# Fitting a nanobody to a fish cystatin

The surface that this nanobody covered on cystatin from Cyprinoidei, the carps and their relatives, was a largely hydrophobic patch of beta strands, bordered by loops and by a glutamate from a helix. All the complexes described here were modeled, and the binding outcomes drawn from them are predictions rather than measurements.

Target sequence: MNTEMLKCGEWTPEEPITPEEEDICLKMKSDIEKKAGVTFKAYIPLSFRTQLVSGTNHLVKVYVGVGVCVHAMIYEALPCSGRKMTVTGVQHPKIACEPLIPFGH

Starting nanobody: QVQLQESGGGLVQAGGSLRLSCAASERLDSNYFVGWYRQAPGKEREFVATIFLEGRTYYADSVKGRFTISRDNAKNTVYLQMNSLKPEDTAVYYCAAHRISRGGHINYWGQGTQVTVSS

This is the structural model for those sequences.
């Protein structure tokens, strides 16, 4: 790991979705739906931000149709802890192209 | 301002196939993704399929394995190949171009094309 590039505790800028982050969004769909209280018929990952902690927080933006998005916070535990993922928060509905702003406590 | 024109709808018997086209009035760059939606009488508009410029696709569960979205960038056209059609697929089908930019998220809609699947 290059220590000059490690920014523990900082959120990365919002970036277009990658295959790895897309996979996370798809795997966590039903958990996100449970917290949102709705089943999404359109579910299209668009962008993300990450934060290094003891594990990784993923803040993701998913388009759910007709100009509406959901923003979800997903905690991914370290590999030695089995990389268990937990949806820790959801913001829905998010109208238009609202930026990803970290939330929670 | 993007204008979208759907075509290819019609009447078809169950089990049949149709190919819908969505022609865009101008080139859609990587800031856009294109989707198909449908609306049956008395129901809300529902998502069908989406394609991104790089070829990434998404489908509603109800159409997976039967419908295929594709694009021809040279013609600024997106297609929806609909196979194994069921009466439940009867709807007006709409094409939409979704633009995401730093200044906002804008949706452009076509006028729709009727698909009727007879039993």
């Amino acid at each position: 790991m290059n220590t000059e590039m490690l920014k523990c505790g900082e959120w990365t800028p919002e970036e277009p979705i990658t295959p790895e982050e897309e996979d996370i969004c798809l795997k966590m769909k039903s958990d996100i739906e449970k917290k949102a209280g709705v089943t999404f018929k359109a579910y299209i990952p668009l962008s993300f931000r990450t934060q290094l902690v003891s594990g990784t927080n993923h803040l993701v933006k998913v388009y759910v149709g007709v100009g509406v998005c959901v923003h979800a916070m997903i905690y991914e535990a370290l590999p030695c802890s089995g990389r268990k993922m937990t949806v820790t928060g959801v913001q829905h509905p998010k109208i238009a192209c609202e930026p990803l702003i970290p939330f929670g406590h | 301002q993007v204008q979208l024109q759907e075509s290819g709808g019609g009447l078809v018997q169950a089990g049949g196939s149709l190919r819908l086209s969505c022609a865009a009035s101008e080139r859609l760059d990587s800031n856009y993704f294109v989707g198909w939606y449908r609306q049956a009488p008395g129901k809300e508009r529902e998502f069908v399929a989406t394609i991104f410029l790089e070829g990434r696709t998404y489908y509603a569960d109800s159409v997976k394995g039967r419908f295929t979205i594709s694009r021809d960038n040279a013609k600024n056209t997106v297609y929806l190949q609909m196979n194994s059609l069921k009466p439940e697929d009867t709807a007006v089908y709409y094409c939409a171009a979704h633009r995401i930019s730093r200044g906002g998220h804008i949706n452009y809609w076509g006028q729709g094309t009727q698909v009727t699947v007879s039993s």

Numbering runs sequentially along each chain, not by an antibody scheme. At the start, the target's strand residues Ile44, Pro45, Leu46 and Tyr63 met the binder's Phe33 in CDR1, Phe47 in the framework, and Thr50, Phe52, Arg56 and Tyr58 in CDR2. From CDR3, Ile100 and His105 reached both the strands and the target loop carrying Ala96 and Cys97.

## 1. R56W

The computed result for R56W was far weaker binding. The binder's Arg56 had made a hydrogen bond to the backbone of target Pro45, and with tryptophan there, the nanobody could not be placed reliably. A rigid ring probably could not reproduce the reach of arginine.

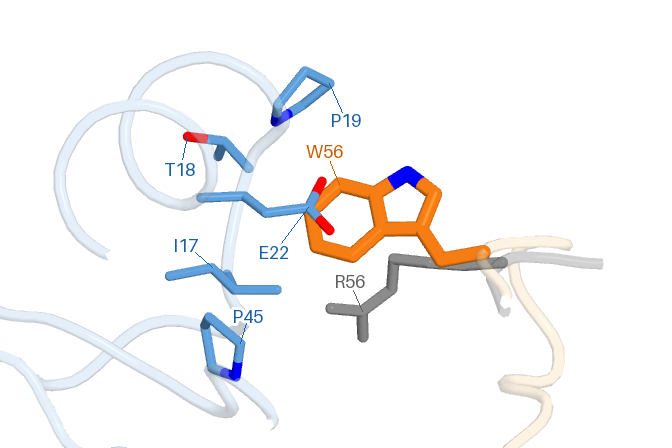
R56W laid onto the earlier pose, with the old side chain gray, the new one orange, and target residues including Ile17, Glu22 and Pro45 blue. These views use one predicted model apiece and draw its polar contacts as dashes; the description keeps to bonds found in a majority of the models.

## 2. R56I

After R56I, predicted binding was much worse than that of the starting design. Isoleucine has no side-chain donor to offer the backbone of target Pro45, which may explain why no convincing complex emerged.

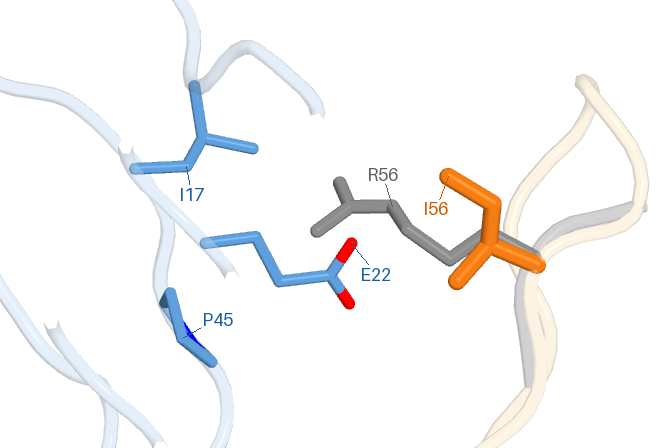
R56I overlaid on the earlier pose, beside target Ile17, Glu22 and Pro45.

## 3. G104D + H105Y

In the G104D + H105Y variant, the binder's modeled hold was far stronger, making this the best design so far. In CDR3, His105 had rested against target Tyr63, Ala96 and Cys97. Tyr105 lay against Tyr63, Gly67 and Ala96, and added hydrogen bonds to Tyr63 and the Gly67 backbone. The binder's Asp104, like the glycine before it, only grazed target Cys97, while its Ile100 lost contact with Leu46 and Cys97.

The new hydrogen bonds offered a plausible explanation, but the mutations arrived together and neither could take sole credit. Both were carried forward.

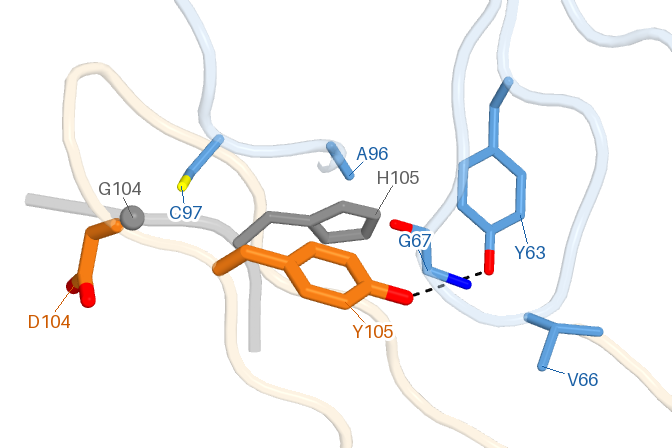
G104D + H105Y with target Tyr63, Val66, Gly67, Ala96 and Cys97.

## 4. Y58L + G103I

Making Y58L + G103I sent predicted binding sharply down. The binder's Tyr58 had covered target Ile44 and Pro45 and hydrogen-bonded to Glu22, while Gly103 in CDR3 had just brushed Cys97. The variant had no dependable binding mode. Losing the tyrosine, crowding the loop, or both could have been responsible.

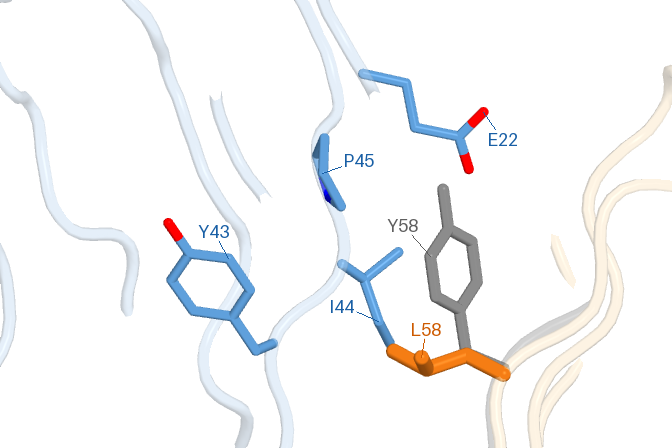
Y58L laid onto the earlier pose, near target Glu22, Ile44 and Pro45.

## 5. Y105V

Predicted affinity for the Y105V variant fell steeply. Valine still touched target Ala96, but gave up the packing and hydrogen bonds with Tyr63 and Gly67. This part of the site appeared to reward a long aromatic side chain with a polar tip.

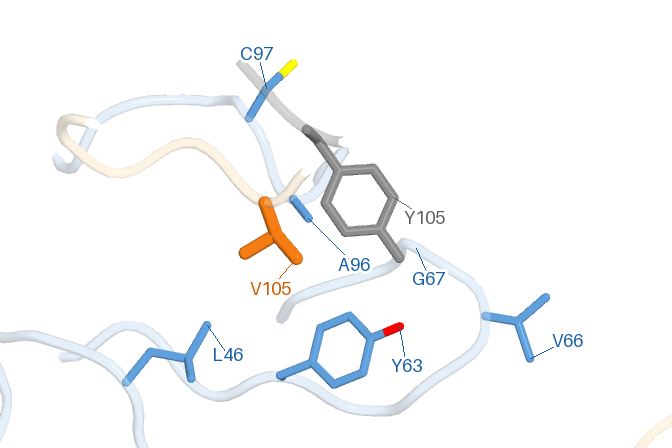
Y105V among target Tyr63, Gly67, Ala96 and Cys97.

## 6. Y58F

For Y58F, the calculation gave much weaker binding. Phenylalanine kept the ring that had covered target Ile44 and Pro45, removing only the hydroxyl that bonded to Glu22. Even so, the nanobody's placement became uncertain, suggesting that this link to the helix was important.

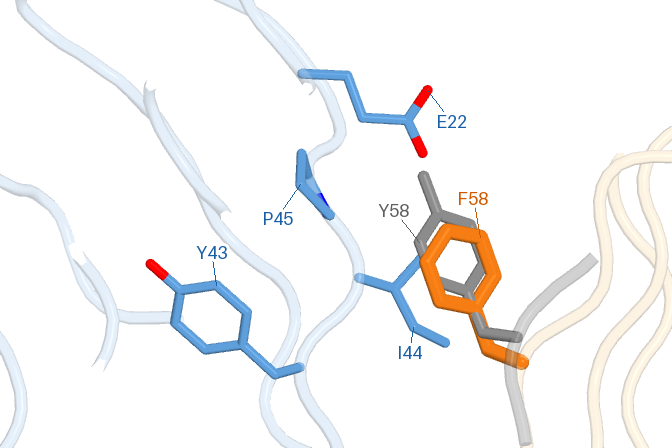
Y58F beside target Glu22, Tyr43, Ile44 and Pro45.

## 7. R56D + Y58N

Modeled binding after R56D + Y58N was far worse than that of the best design so far. Short polar side chains replaced the CDR2 residues that had bonded to target Pro45 and Glu22, and no trustworthy arrangement was found. Polarity alone seemed a poor substitute for their reach and shape.

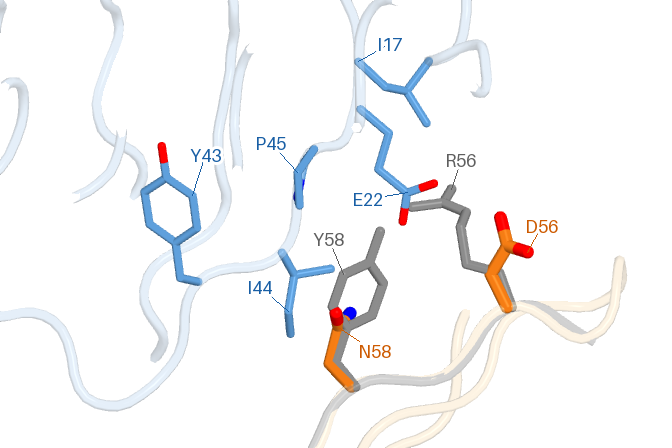
R56D + Y58N superimposed on the earlier pose, with target Ile17, Glu22, Ile44 and Pro45.

## 8. F33I

With F33I, the binder's predicted grip was weaker. Isoleucine at this CDR1 position touched target Leu46 and Tyr63, just as phenylalanine had, so the contacts alone did not explain the loss. A flat ring may have fitted them more closely than a branched chain.

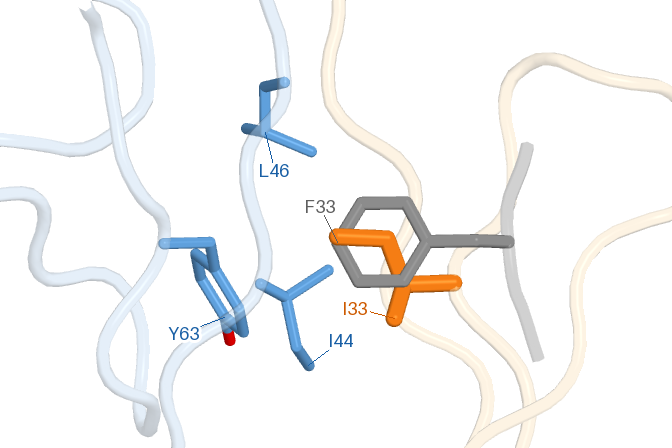
F33I next to target Ile44, Leu46 and Tyr63.

## 9. Y58W

Introducing Y58W greatly lowered the expected binding. Tryptophan offered ample aromatic surface for target Ile44 and Pro45, yet the complex was poorly defined. Its ring is larger than tyrosine's and its donor sits elsewhere, probably in an awkward place for target Glu22.

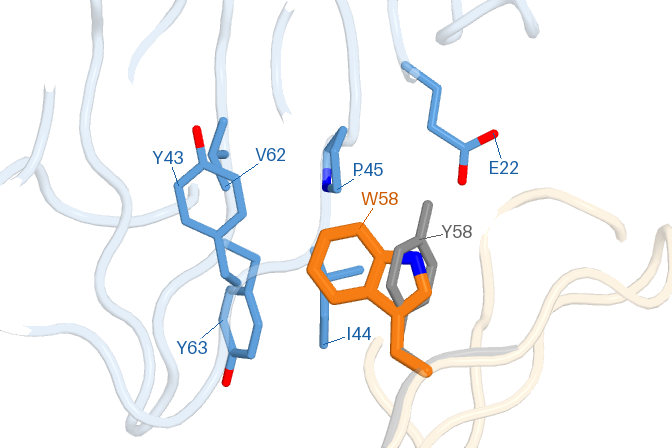
Y58W laid onto the earlier pose, near target Glu22, Ile44, Pro45 and Tyr63.

## 10. Y58V

Computed affinity for the Y58V variant dropped sharply, and the nanobody's position was again unclear. Valine is hydrophobic, but its side chain could not bond to target Glu22 and was probably too short to cover Ile44 and Pro45 as tyrosine had.

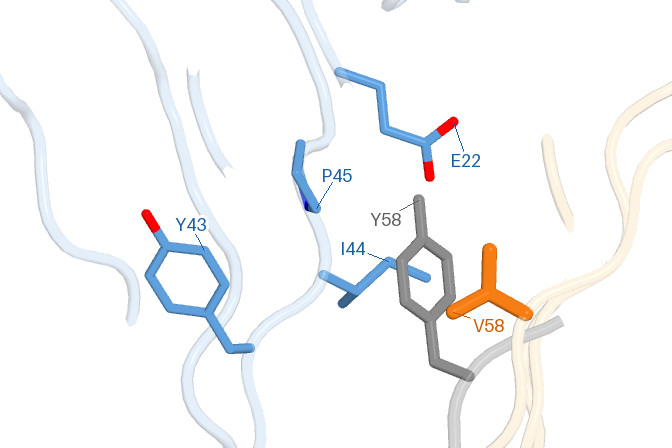
Y58V with target Glu22, Tyr43, Ile44 and Pro45.

## 11. F33I + F52Y

The prediction for F33I + F52Y was far weaker binding. The binder's Phe33 had contacted target Leu46 and Tyr63, and Phe52 had sat against Ile44 and Leu46, but the variant could not be positioned with confidence. Since F33I alone had cost less, the added hydroxyl at position 52 probably did further harm among those nonpolar neighbors.

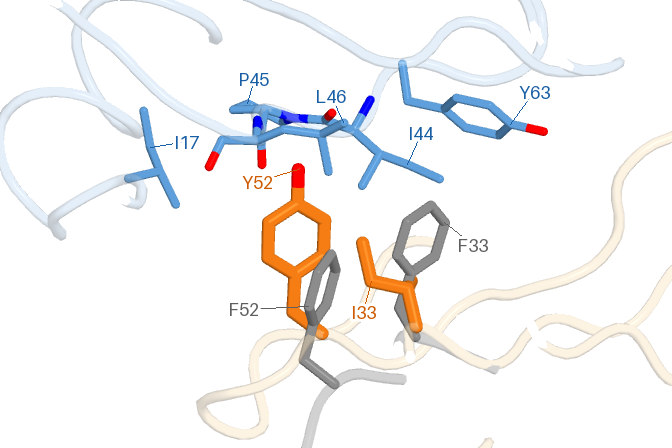
F33I + F52Y overlaid on the earlier pose, with target Ile44, Leu46 and Tyr63.

## 12. R56D

After R56D alone, computed binding was much poorer than that of the best design so far, with no reliable complex even though Tyr58 remained. Aspartate could not donate arginine's hydrogen bond to the backbone of target Pro45, and its negative charge may have been unwelcome near target Glu22.

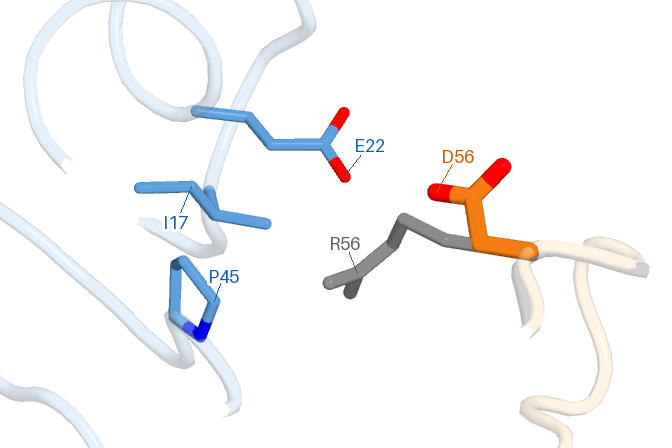
R56D laid onto the earlier pose, beside target Ile17, Glu22 and Pro45.

## 13. D104E

In the D104E variant, the modeled hold on cystatin was stronger, and the mutation was kept. Glutamate preserved the negative charge at this CDR3 position on a longer side chain. Like aspartate, it only skimmed target Cys97, so the contacts left the gain unexplained.

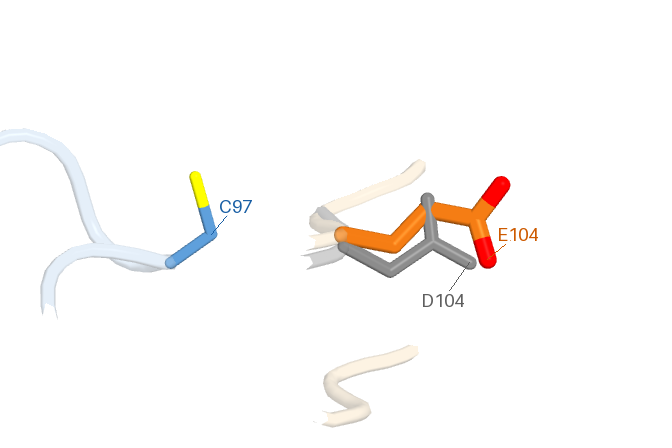
D104E near target Cys97.

## 14. I106Y

Making I106Y cut predicted binding severely. Neither residue kept a lasting contact with the target from this CDR3 position. Elsewhere, the binder's Phe47, Arg56 and Tyr58 gained packing against target Lys41, Ile17 and Glu22, respectively. Those additions did not account for the loss, although the larger ring might have disturbed the shape of CDR3.

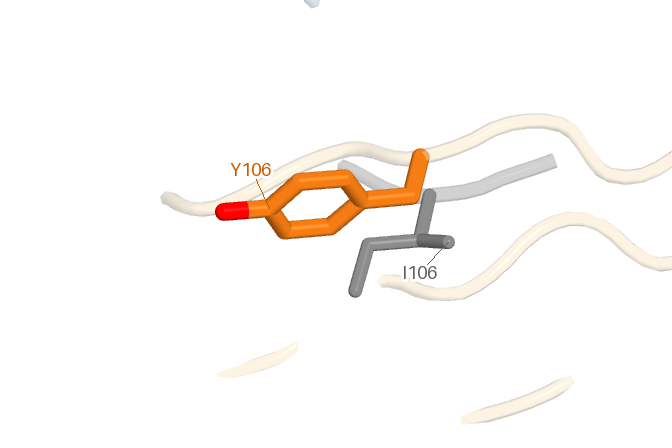
I106Y, with no target residue close enough to be drawn.

## 15. R99Y

Predicted affinity for the R99Y variant rose, and it became the best design so far. Neither arginine nor tyrosine at this CDR3 position engaged the target consistently. However, the binder's His98 gained a hydrogen bond to target Tyr63, and its framework residues Tyr37 and Trp109 settled against target Val66. The benefit was probably indirect, perhaps through a change in how the loop sat.

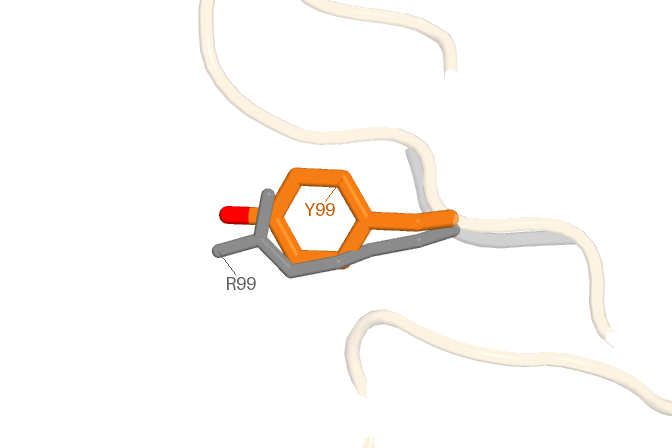
R99Y, with no target residue near enough to appear.

## 16. F52L + Y58F

The computed outcome for F52L + Y58F was much weaker binding, without a well-defined complex. Leucine replaced the ring that had met target Ile44 and Leu46, while phenylalanine lacked the hydroxyl for Glu22. Y58F alone had already caused a large predicted loss, so the effect of F52L remained unknown.

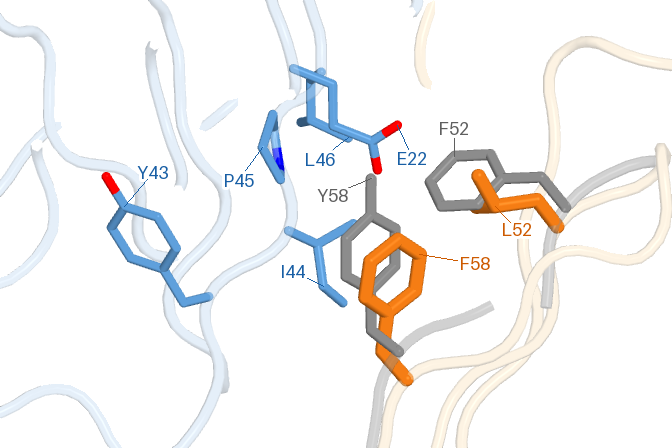
F52L + Y58F beside target Glu22, Ile44, Pro45 and Leu46.

## What this cystatin surface favored

The best design overall carried R99Y + G104E + H105Y. It was predicted to bind far better than the start, and its interface was modeled with confidence.

Final nanobody: QVQLQESGGGLVQAGGSLRLSCAASERLDSNYFVGWYRQAPGKEREFVATIFLEGRTYYADSVKGRFTISRDNAKNTVYLQMNSLKPEDTAVYYCAAHYISRGEYINYWGQGTQVTVSS

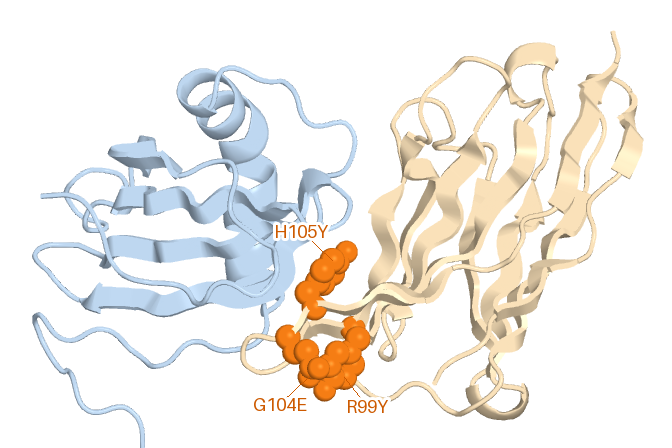
The whole final complex, with the target pale blue, the binder pale orange, and side chains that differ from the start as orange spheres.

The predictions favored an aromatic center over the target's strands, with the binder's Phe33 against Leu46 and Tyr63 and its Phe52 against Ile44 and Leu46, although position 52 was never changed alone. The binder's Tyr37, Phe47, Thr50, His98, Ile100 and Trp109 supplied further contacts, but their alternatives went untested.

Around that center, the models preferred long side chains with well-placed hydrogen-bonding tips: Arg56 for the backbone of target Pro45, Tyr58 for target Glu22, and Tyr105 for target Tyr63 and the Gly67 backbone. They also favored Tyr99 and Glu104 in CDR3, despite little or no direct contact.

By these predictions, the changes to avoid were replacing Arg56 or Tyr58, even with something as close as phenylalanine for tyrosine, trading the rings at positions 33 and 105 for branched aliphatic side chains, and putting tyrosine in place of Ile106.